# Editing a nanobody against a pyridoxamine 5'-phosphate oxidase family protein

The starting design is a nanobody (VHH) modelled against a pyridoxamine 5'-phosphate oxidase family protein from Bacillota, possibly a single domain of it. All structures here are predicted, and every effect on binding is a computer's judgment of the modelled interface, not a measurement.

Target: MNAEKCLQILREIKDVAFATVDESGKPQIRIIDIMLVDSEKLYFCTARGKSFYHQLMKGSNVAITGMNKDYQMIRLNGKAHKLDEQKVWIDRIFKENPSMNNVYPNDSRYVLEAFCIDNGEVEFF

Starting design: EVQLVESGGGVVQPGGSLRLSCVASRIIFDLYIMAWYRQTPGNQRDWLATITEGKFEVYADSVKGRFTVSRDNAKNTVYLQMNSLRPEDTALYYCRDNEGLYWGQGTLVTVSS

This is the structural model for those sequences.
């Protein structure tokens, strides 16, 4: 199973457990939706002001896991970085995920910022 | 469980002002993105404004310049200051935790002569 296929499985699962480490070294976890997978890169977004956002901006190591309906599991370890050209990436994310418009209508989408994981290790089980 | 309680609605003449409040009593996660909506009978809820915990504000074109969203994070309260009110602003006004599943009961604003 190559990396792109593993990331596409995470995209199909969509809502994954996403772990970070805070400044005191304590693990933190929440459910995050995978918004896009393209060219071995995994894309997601979160709002400014959240502890998750703060931890990402501090360079936290991250871990992601998800399980599909066939009990196949993916584990990803790496780091995320905030993308340049935020308006472009947020608009693309919303185009690929139209249901987001129900939660973030119109310009309210721009409270979110887009991030990418493009370097890390992935395992399939 | 999350409980959102809107208040401050009432009857006001065109050109008047009202200040709505939304108090959140309990949050499953956090209260980082709060939004105001309104609804007229027979129509879907319309988004008006969004504010983050860091006080970044975004507005719908229909209310930009007339409405101001604000928040007091220590009180878990979000406000909507409505100025230059028009008859078409008559609606039931709701606040929402933007990532939550719950709506309040709303507060009614009536703008009429």
């Amino acid at each position: 199973m190559n990396a792109e296929k593993c990331l596409q499985i995470l995209r199909e699962i969509k809502d994954v457990a996403f772990a970070t480490v805070d400044e005191s070294g304590k693990p933190q976890i929440r459910i995050i939706d995978i918004m896009l997978v393209d060219s071995e890169k995994l894309y997601f977004c979160t709002a400014r002001g959240k502890s998750f956002y703060h931890q990402l901006m501090k360079g936290s190591n991250v871990a992601i896991t998800g399980m599909n309906k066939d009990y196949q599991m993916i584990r990803l370890n790496g780091k995320a970085h905030k993308l340049d050209e935020q308006k472009v990436w947020i608009d693309r994310i919303f185009k690929e995920n139209p249901s987001m418009n129900n939660v973030y209508p119109n310009d309210s989408r721009y409270v979110l910022e887009a991030f990418c994981i493009d370097n890390g290790e992935v395992e399939f089980f | 469980e999350v409980q959102l309680v809107e208040s401050g609605g009432g009857v006001v003449q065109p050109g008047g002002s009202l200040r709505l409040s939304c108090v959140a009593s309990r949050i499953i996660f956090d209260l980082y993105i709060m939004a105001w909506y309104r609804q007229t009978p027979g129509n879907q809820r319309d988004w008006l404004a969004t504010i983050t915990e860091g006080k970044f504000e975004v507005y719908a074109d229909s209310v930009k310049g007339r409405f101001t969203v604000s928040r007091d994070n220590a009180k878990n309260t979000v406000y909507l200051q409505m100025n230059s009110l028009r008859p078409e602003d008559t609606a039931l006004y709701y606040c929402r935790d933007n990532e939550g599943l719950y709506w309040g009961q709303g507060t009614l604003v009536t703008v009429s002569s």

Residues are numbered sequentially along each chain, not by an antibody scheme.

The binder covers two stretches of the target. At the first, its Tyr32 (CDR1) rests against the target's Lys50, and its Glu99 (CDR3) forms a salt bridge with that lysine. At the second, its framework Trp47 lies across the target's Pro105 to Ser108, while its Asn98 hydrogen-bonds to the backbone of the target's Val103. The binder's Ile33 and CDR2 span both stretches.

Each candidate edits the binder and is compared with the template, the best design so far.

## F56Y and E99W

Phe56 in CDR2 leans on the target's Arg48 and Val111, while Glu99 pairs with the target's Lys50. What happens when they become tyrosine and tryptophan?

The predicted effect is negative, and the model cannot place the binder reliably. Losing the charge pair is a plausible cause, but the edits cannot be separated.

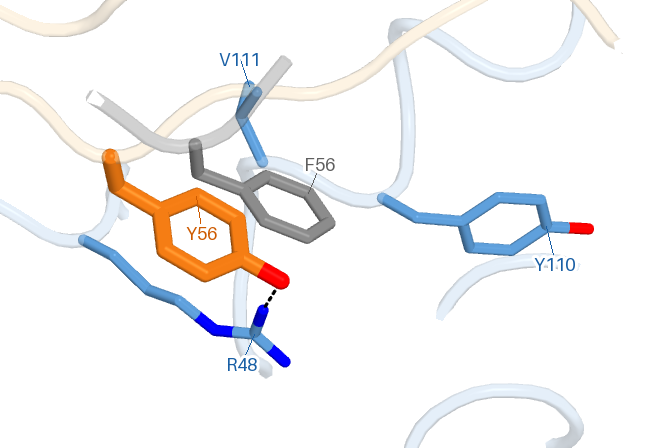
F56Y near the target's Arg48, Tyr110 and Val111, with the old side chain gray, the new one orange and target residues blue. In every panel, a dashed line is a polar contact in that particular model; the text counts only contacts that most of the models share.

## Y32E and N98D

Tyr32 touches the target's Lys50, and Asn98 bonds to the target's Val103 backbone. How do acids fare in both places?

The calculation disfavors them, and the binding pose is uncertain. Aspartate cannot donate a hydrogen bond as asparagine can, which may matter, though Tyr32's ring is also gone.

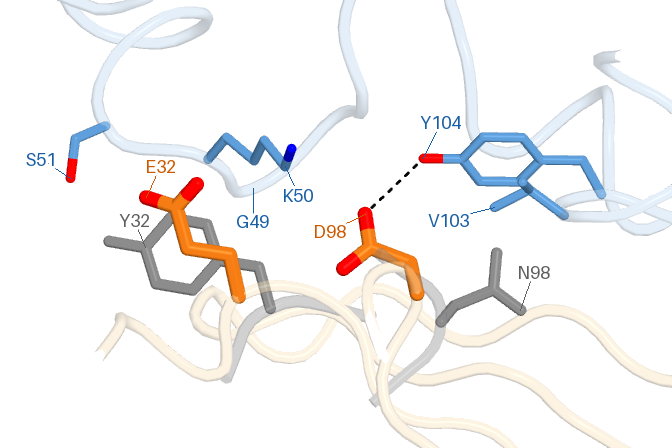
Y32E and N98D near the target's Lys50, Val103 and Tyr104.

## L31D, T52V and G54D

Leu31 in CDR1 and Gly54 in CDR2 have no lasting target contact, while Thr52 meets the target's Val111. What comes of two aspartates and a valine?

The predicted effect is positive, and this becomes the template. Asp31 lies against the target's Lys50 and hydrogen-bonds to Ser51's side chain and backbone. Val52 adds the target's Ala47 and Gly49, Asp54 finds no partner, and the binder's Tyr32 loses its hold on the lysine. An acid beside lysine and valine against valine both make chemical sense, so the credit is unresolved.

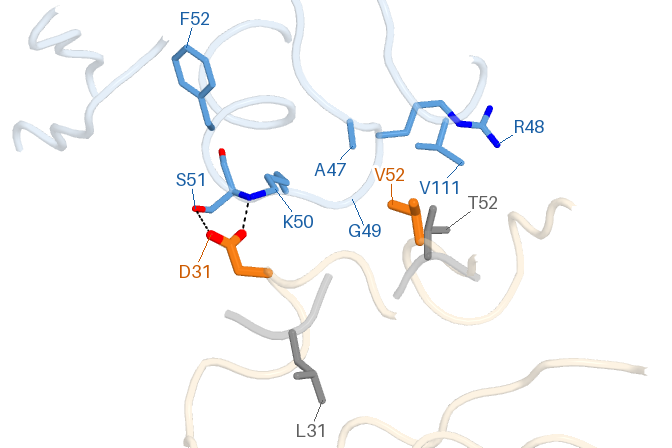
L31D and T52V with the target's Ala47, Gly49, Lys50, Ser51 and Val111.

## D31A and V52L

Asp31 holds the target's Lys50 and Ser51, and Val52 touches its Ala47, Gly49 and Val111. What if the first shrinks and the second grows?

The predicted effect is neutral, so the template stays. Ala31 loses its contacts, while Leu52 meets the target's Arg48 and Val111. Either the edits offset each other or Asp31's bonds are dispensable here.

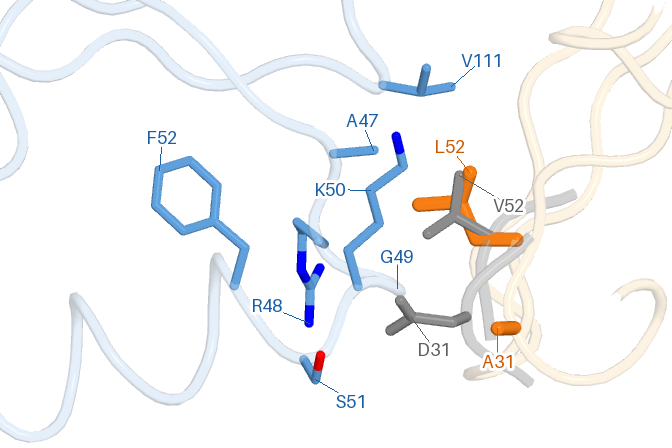
D31A and V52L beside the target's Arg48, Lys50, Ser51 and Val111.

## D31L and F56Y

Suppose Asp31 trades its bonds to the target's Ser51 for the original leucine, and Phe56, against the target's Arg48, gains a hydroxyl. What follows?

This candidate is disfavored by the calculation and has no dependable pose. Leucine's side chain cannot hydrogen-bond, but neither could alanine's, so its bulk or the tyrosine may contribute.

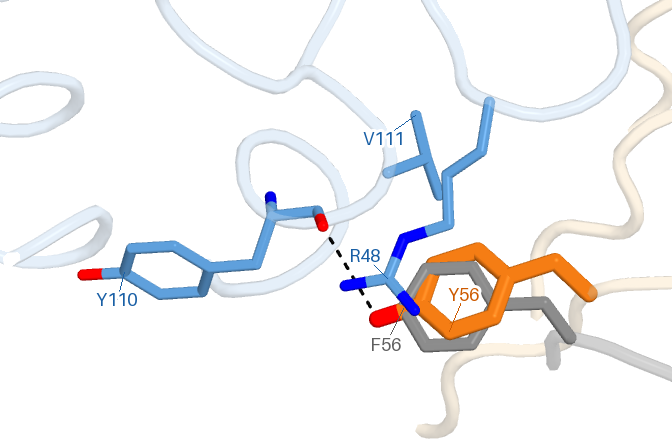
F56Y beside the target's Arg48, Tyr110 and Val111.

## G100Y

Gly100 in CDR3 makes no steady contact with the target. Does a large aromatic side chain change anything?

The calculation favors it, and the edit is carried forward. Tyr100 itself stays clear of the target. However, the binder's Arg96 now bonds to the target's Asn102 backbone, and the binder's Asn98 and Leu101 settle against the target's Val103. Replacing a flexible glycine probably helps position the loop.

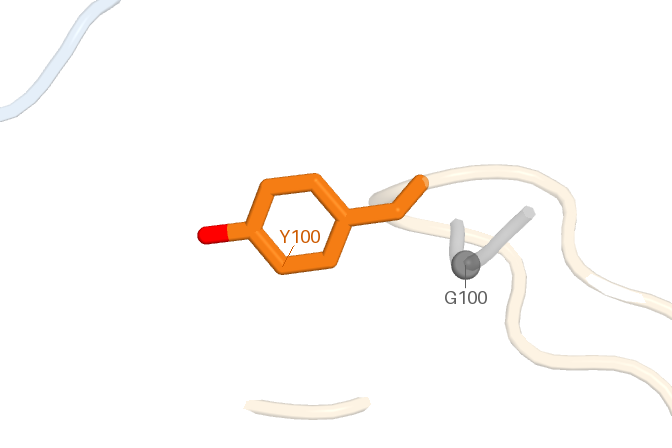
G100Y, with no target residue near enough to draw.

## I33V and K55G

Ile33 in CDR1 contacts the target's Ala47, Lys50 and Tyr104, while Lys55 in CDR2 has no partner. What does trimming both do?

The predicted effect is positive, giving a new template. Val33 only grazes those residues and Gly55 touches nothing, while the binder's Asp54 gains contact with the target's Gly49 as Val52 loses it. Removing a positive charge facing a basic patch, or easing the CDR2 turn, might help, but the contacts do not settle it.

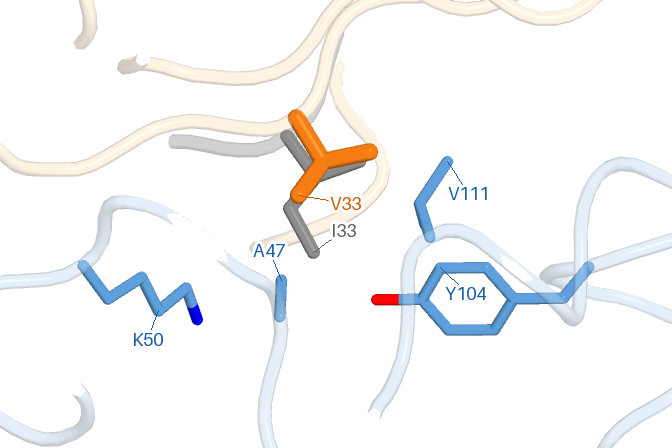
I33V with the target's Ala47, Lys50 and Tyr104.

## V52I

Val52 now sits against the target's Arg48 and Val111. How is one more carbon received?

It is disfavored by the calculation. Ile52 keeps both partners, but the binder's Asp31 and Trp47 lose contact with the target's Lys50 and Asp107, respectively. Since leucine was tolerated alongside D31A, isoleucine's shape may matter more than its size.

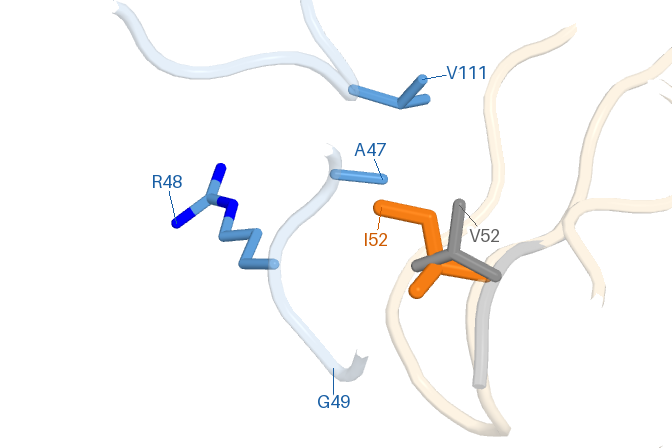
V52I near the target's Arg48 and Val111.

## E99W and L101V

In CDR3, Glu99 pairs with the target's Lys50 and Leu101 rests on its Val103. What do tryptophan and valine bring?

The predicted effect is strongly negative. Neither new residue holds the target, and the binder's Asn98 also lets go of the target's Val103. Without the salt bridge, the loop may lose its anchor, although L101V could share the blame.

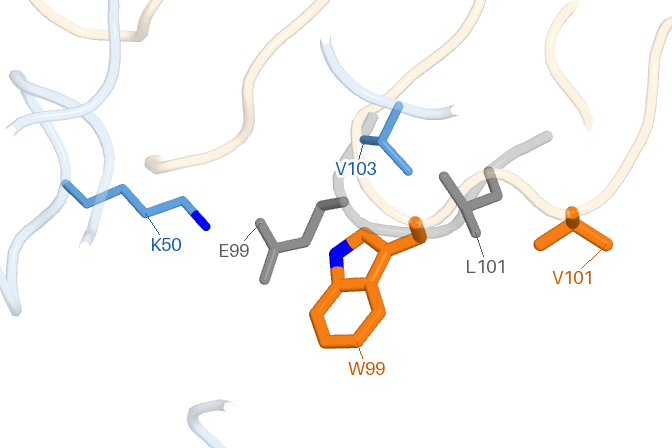
E99W and L101V with the target's Lys50 and Val103.

## E53A and E99D

Glu53 in CDR2 touches the target's Gly49, and Glu99 bridges to its Lys50. What happens when both are shortened?

This pair is favored by the calculation and joins the template. Ala53 keeps its contact, Asp99 keeps the salt bridge, and the binder's Asp31 gains a backbone hydrogen bond with the target's Lys50. Shorter side chains may let the loops sit closer, though neither edit is isolated.

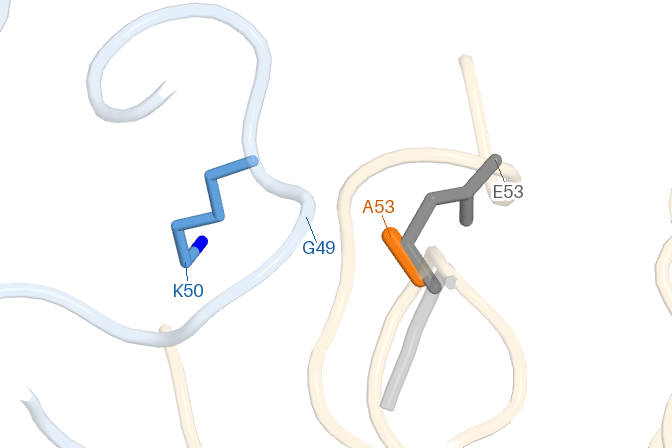
E53A beside the target's Gly49 and Lys50.

## V52T and A53G

Val52 meets the target's Arg48 and Val111, and Ala53 its Gly49. What do threonine and glycine make of these spots?

The calculation sees little difference, and the template is unchanged. Thr52 retains only the target's Val111, and Gly53 loses touch. The binder's Tyr37 gains the target's Pro105, which may compensate.

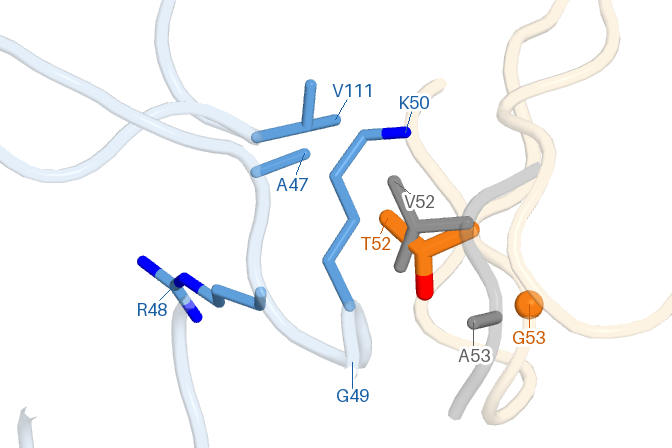
V52T and A53G near the target's Arg48, Gly49 and Val111.

## D31L and L101G

Asp31 bonds to the target's Lys50 and Ser51, while Leu101 covers its Val103. How do leucine and glycine compare?

The predicted effect is negative. Both positions lose their contacts, and the binder's Ala53 leaves the target's Gly49. A greasy leucine probably suits this polar spot poorly, but this candidate alone cannot apportion the loss.

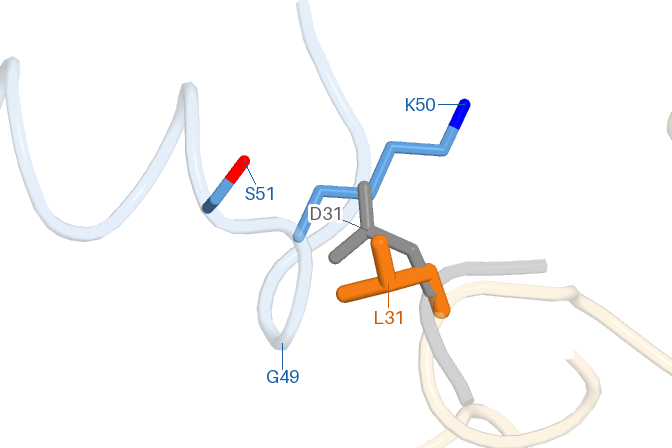
D31L near the target's Gly49, Lys50 and Ser51.

## I28D and E57A

Neither Ile28 in CDR1 nor Glu57 in CDR2 holds the target. Does it matter if they become aspartate and alanine?

The calculation favors the pair, and the template takes both. Neither new residue makes contact, but the binder's Thr50 and Val58 gain the target's Val111, and its Tyr37 gains the target's Pro105. The binder's Asp54 loses a salt bridge to the target's Arg48. The benefit appears indirect, perhaps a small change in seating.

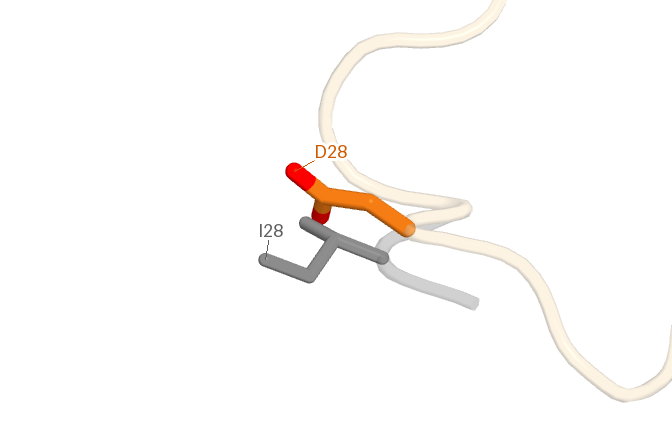
I28D, with no target residue within drawing range.

## L101G

Leu101 lies against the target's Val103. What does removing just this side chain do?

The predicted effect is neutral, and the template keeps leucine. Gly101 makes no contact, so this packing seems dispensable. That points toward D31L as the cost in the earlier pairing.

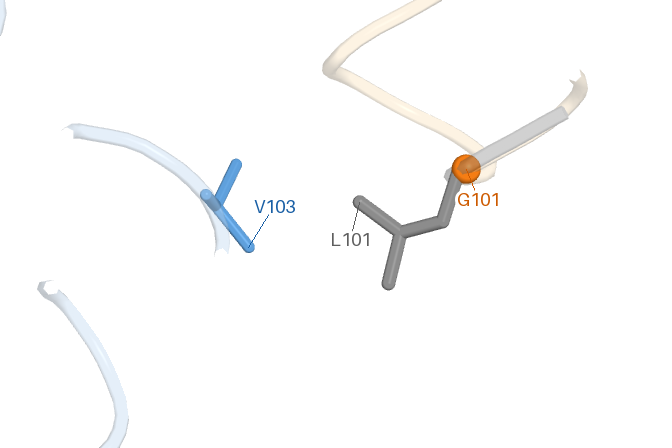
L101G beside the target's Val103.

## D30S

Asp30 in CDR1 has no steady partner. Does its charge count?

The calculation is indifferent, and the edit is not kept. Ser30 also stays off the target, suggesting that an acid here adds little.

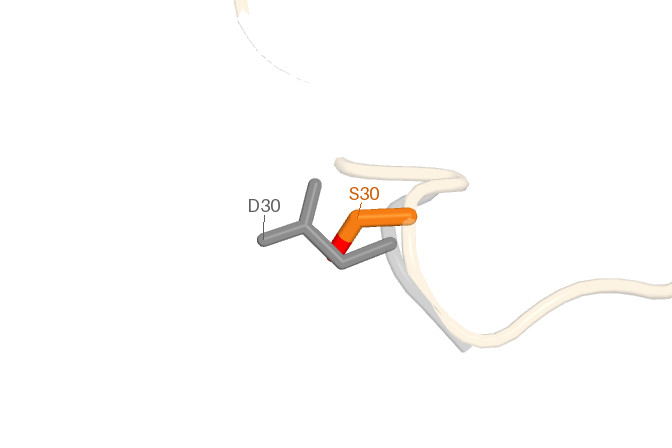
D30S, with no target residue close enough to show.

## F56Y, D99K and L101I

Phe56 contacts the target's Arg48 and Val111, Asp99 its Lys50, and Leu101 its Val103. What follows from tyrosine, lysine and isoleucine?

The calculation strongly disfavors this candidate. Tyr56 keeps its partners, but Lys99 and Ile101 have none, and the binder's Arg96 and Asn98 lose their bonds to the target's backbone. Charge reversal is the likeliest cause, since it turns attraction to the target's Lys50 into repulsion.

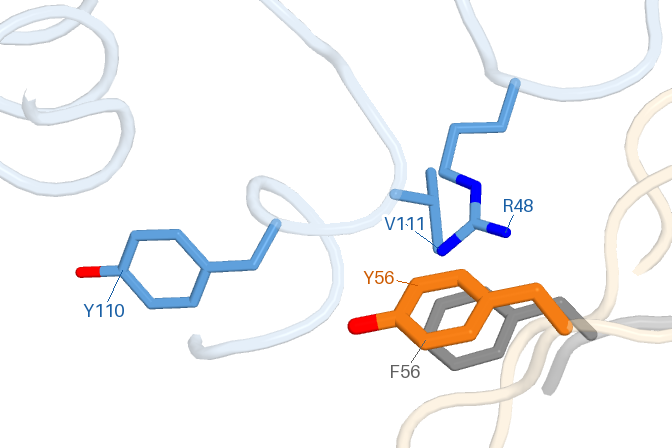
F56Y with the target's Arg48, Tyr110 and Val111.

## D54G and D99N

Asp54 just brushes the target's Gly49, while Asp99 pairs with its Lys50. What if both charges go?

The predicted effect is negative, and large. Gly54 still brushes the same residue, but Asn99 loses the lysine, as does the backbone of the binder's Asp31. Asparagine is nearly aspartate's shape, which suggests that charge matters at 99, though D54G may contribute.

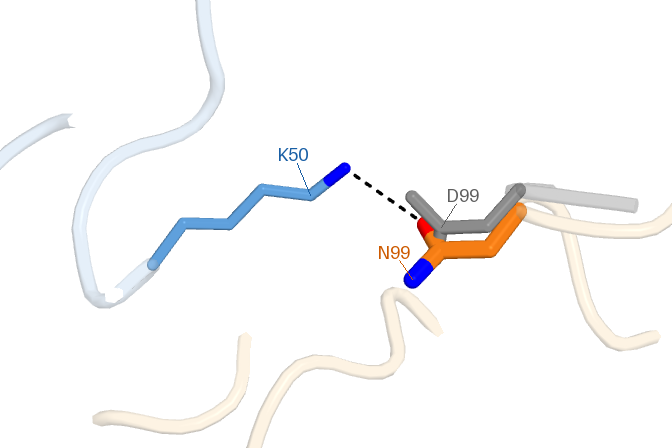
D99N beside the target's Lys50.

## Y32Q and R96Y

Tyr32 only skims the target's Lys50, and Arg96 bonds to its Asn102 backbone. How do glutamine and tyrosine fare?

The predicted effect is about nil, leaving the template in place. Neither new residue holds the target, so the old contacts seem to contribute little.

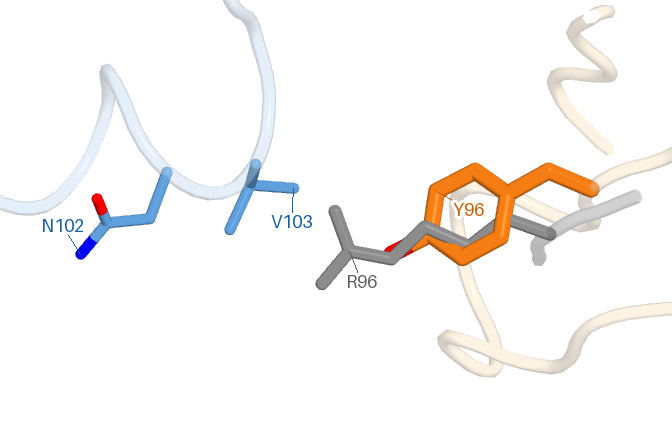
R96Y near the target's Asn102 and Val103.

## D54N and V58N

Asp54 lightly touches the target's Gly49, and Val58 in CDR2 rests on its Asp107 and Val111. What do two asparagines do?

They are heavily disfavored by the calculation. Asn54 sits against the target's Gly49, while Asn58 keeps the target's Val111 and bonds to the Asp107 backbone. These contacts do not explain the drop. Burying an amide against valine may be costly, or the charge at 54 may matter.

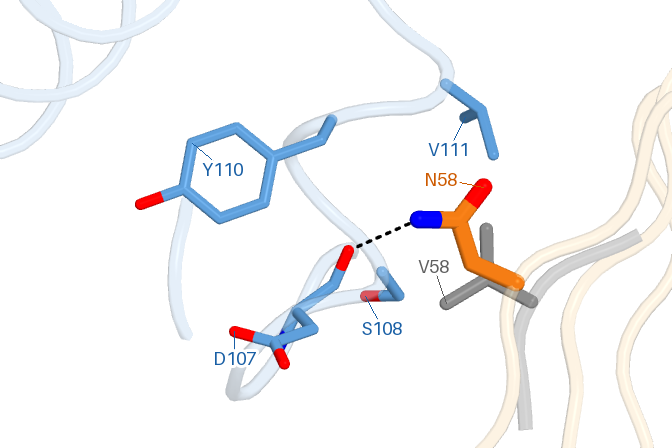
V58N with the target's Asp107, Ser108 and Val111.

## The final design

The best design is the template completed by I28D and E57A, which also carries L31D, I33V, T52V, E53A, G54D, K55G, E99D and G100Y. The calculation favors it far above the start and places its interface with confidence.

Final design: EVQLVESGGGVVQPGGSLRLSCVASRIDFDDYVMAWYRQTPGNQRDWLATIVADGFAVYADSVKGRFTVSRDNAKNTVYLQMNSLRPEDTALYYCRDNDYLYWGQGTLVTVSS

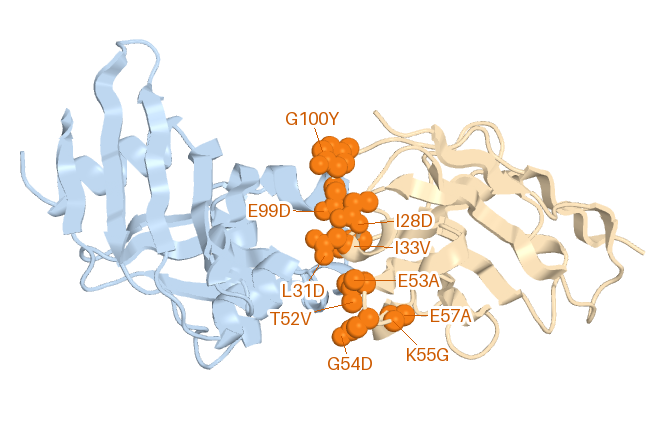
The final complex, with the target pale blue, the binder pale orange and side chains changed from the start as orange spheres.

## What this target wants from a binder

Most consistently, the predictions favor an acid at binder position 99, paired with the target's Lys50. Every candidate without one is disfavored, though each carries other edits. They also favor aspartate over leucine at binder position 31, where it bonds to the target's Ser51.

Around the target's Val111 and the hydrocarbon part of its Arg48, the predictions favor nonpolar packing from the binder's Val52, Phe56 and Val58. The binder's Tyr37 and Trp47 cover the target's Pro105, and its Asn98 bonds to the target's Val103 backbone. Tyrosine is preferred to glycine at binder position 100, apparently for shaping CDR3, while positions 30, 32, 96 and 101 look more forgiving.

The predictions argue against isoleucine at 52 and against an uncharged or positive residue at 99. They also urge caution with tyrosine at 56, aspartate at 98, asparagine at 58 and removing the acid at 54, each seen only within disfavored combinations.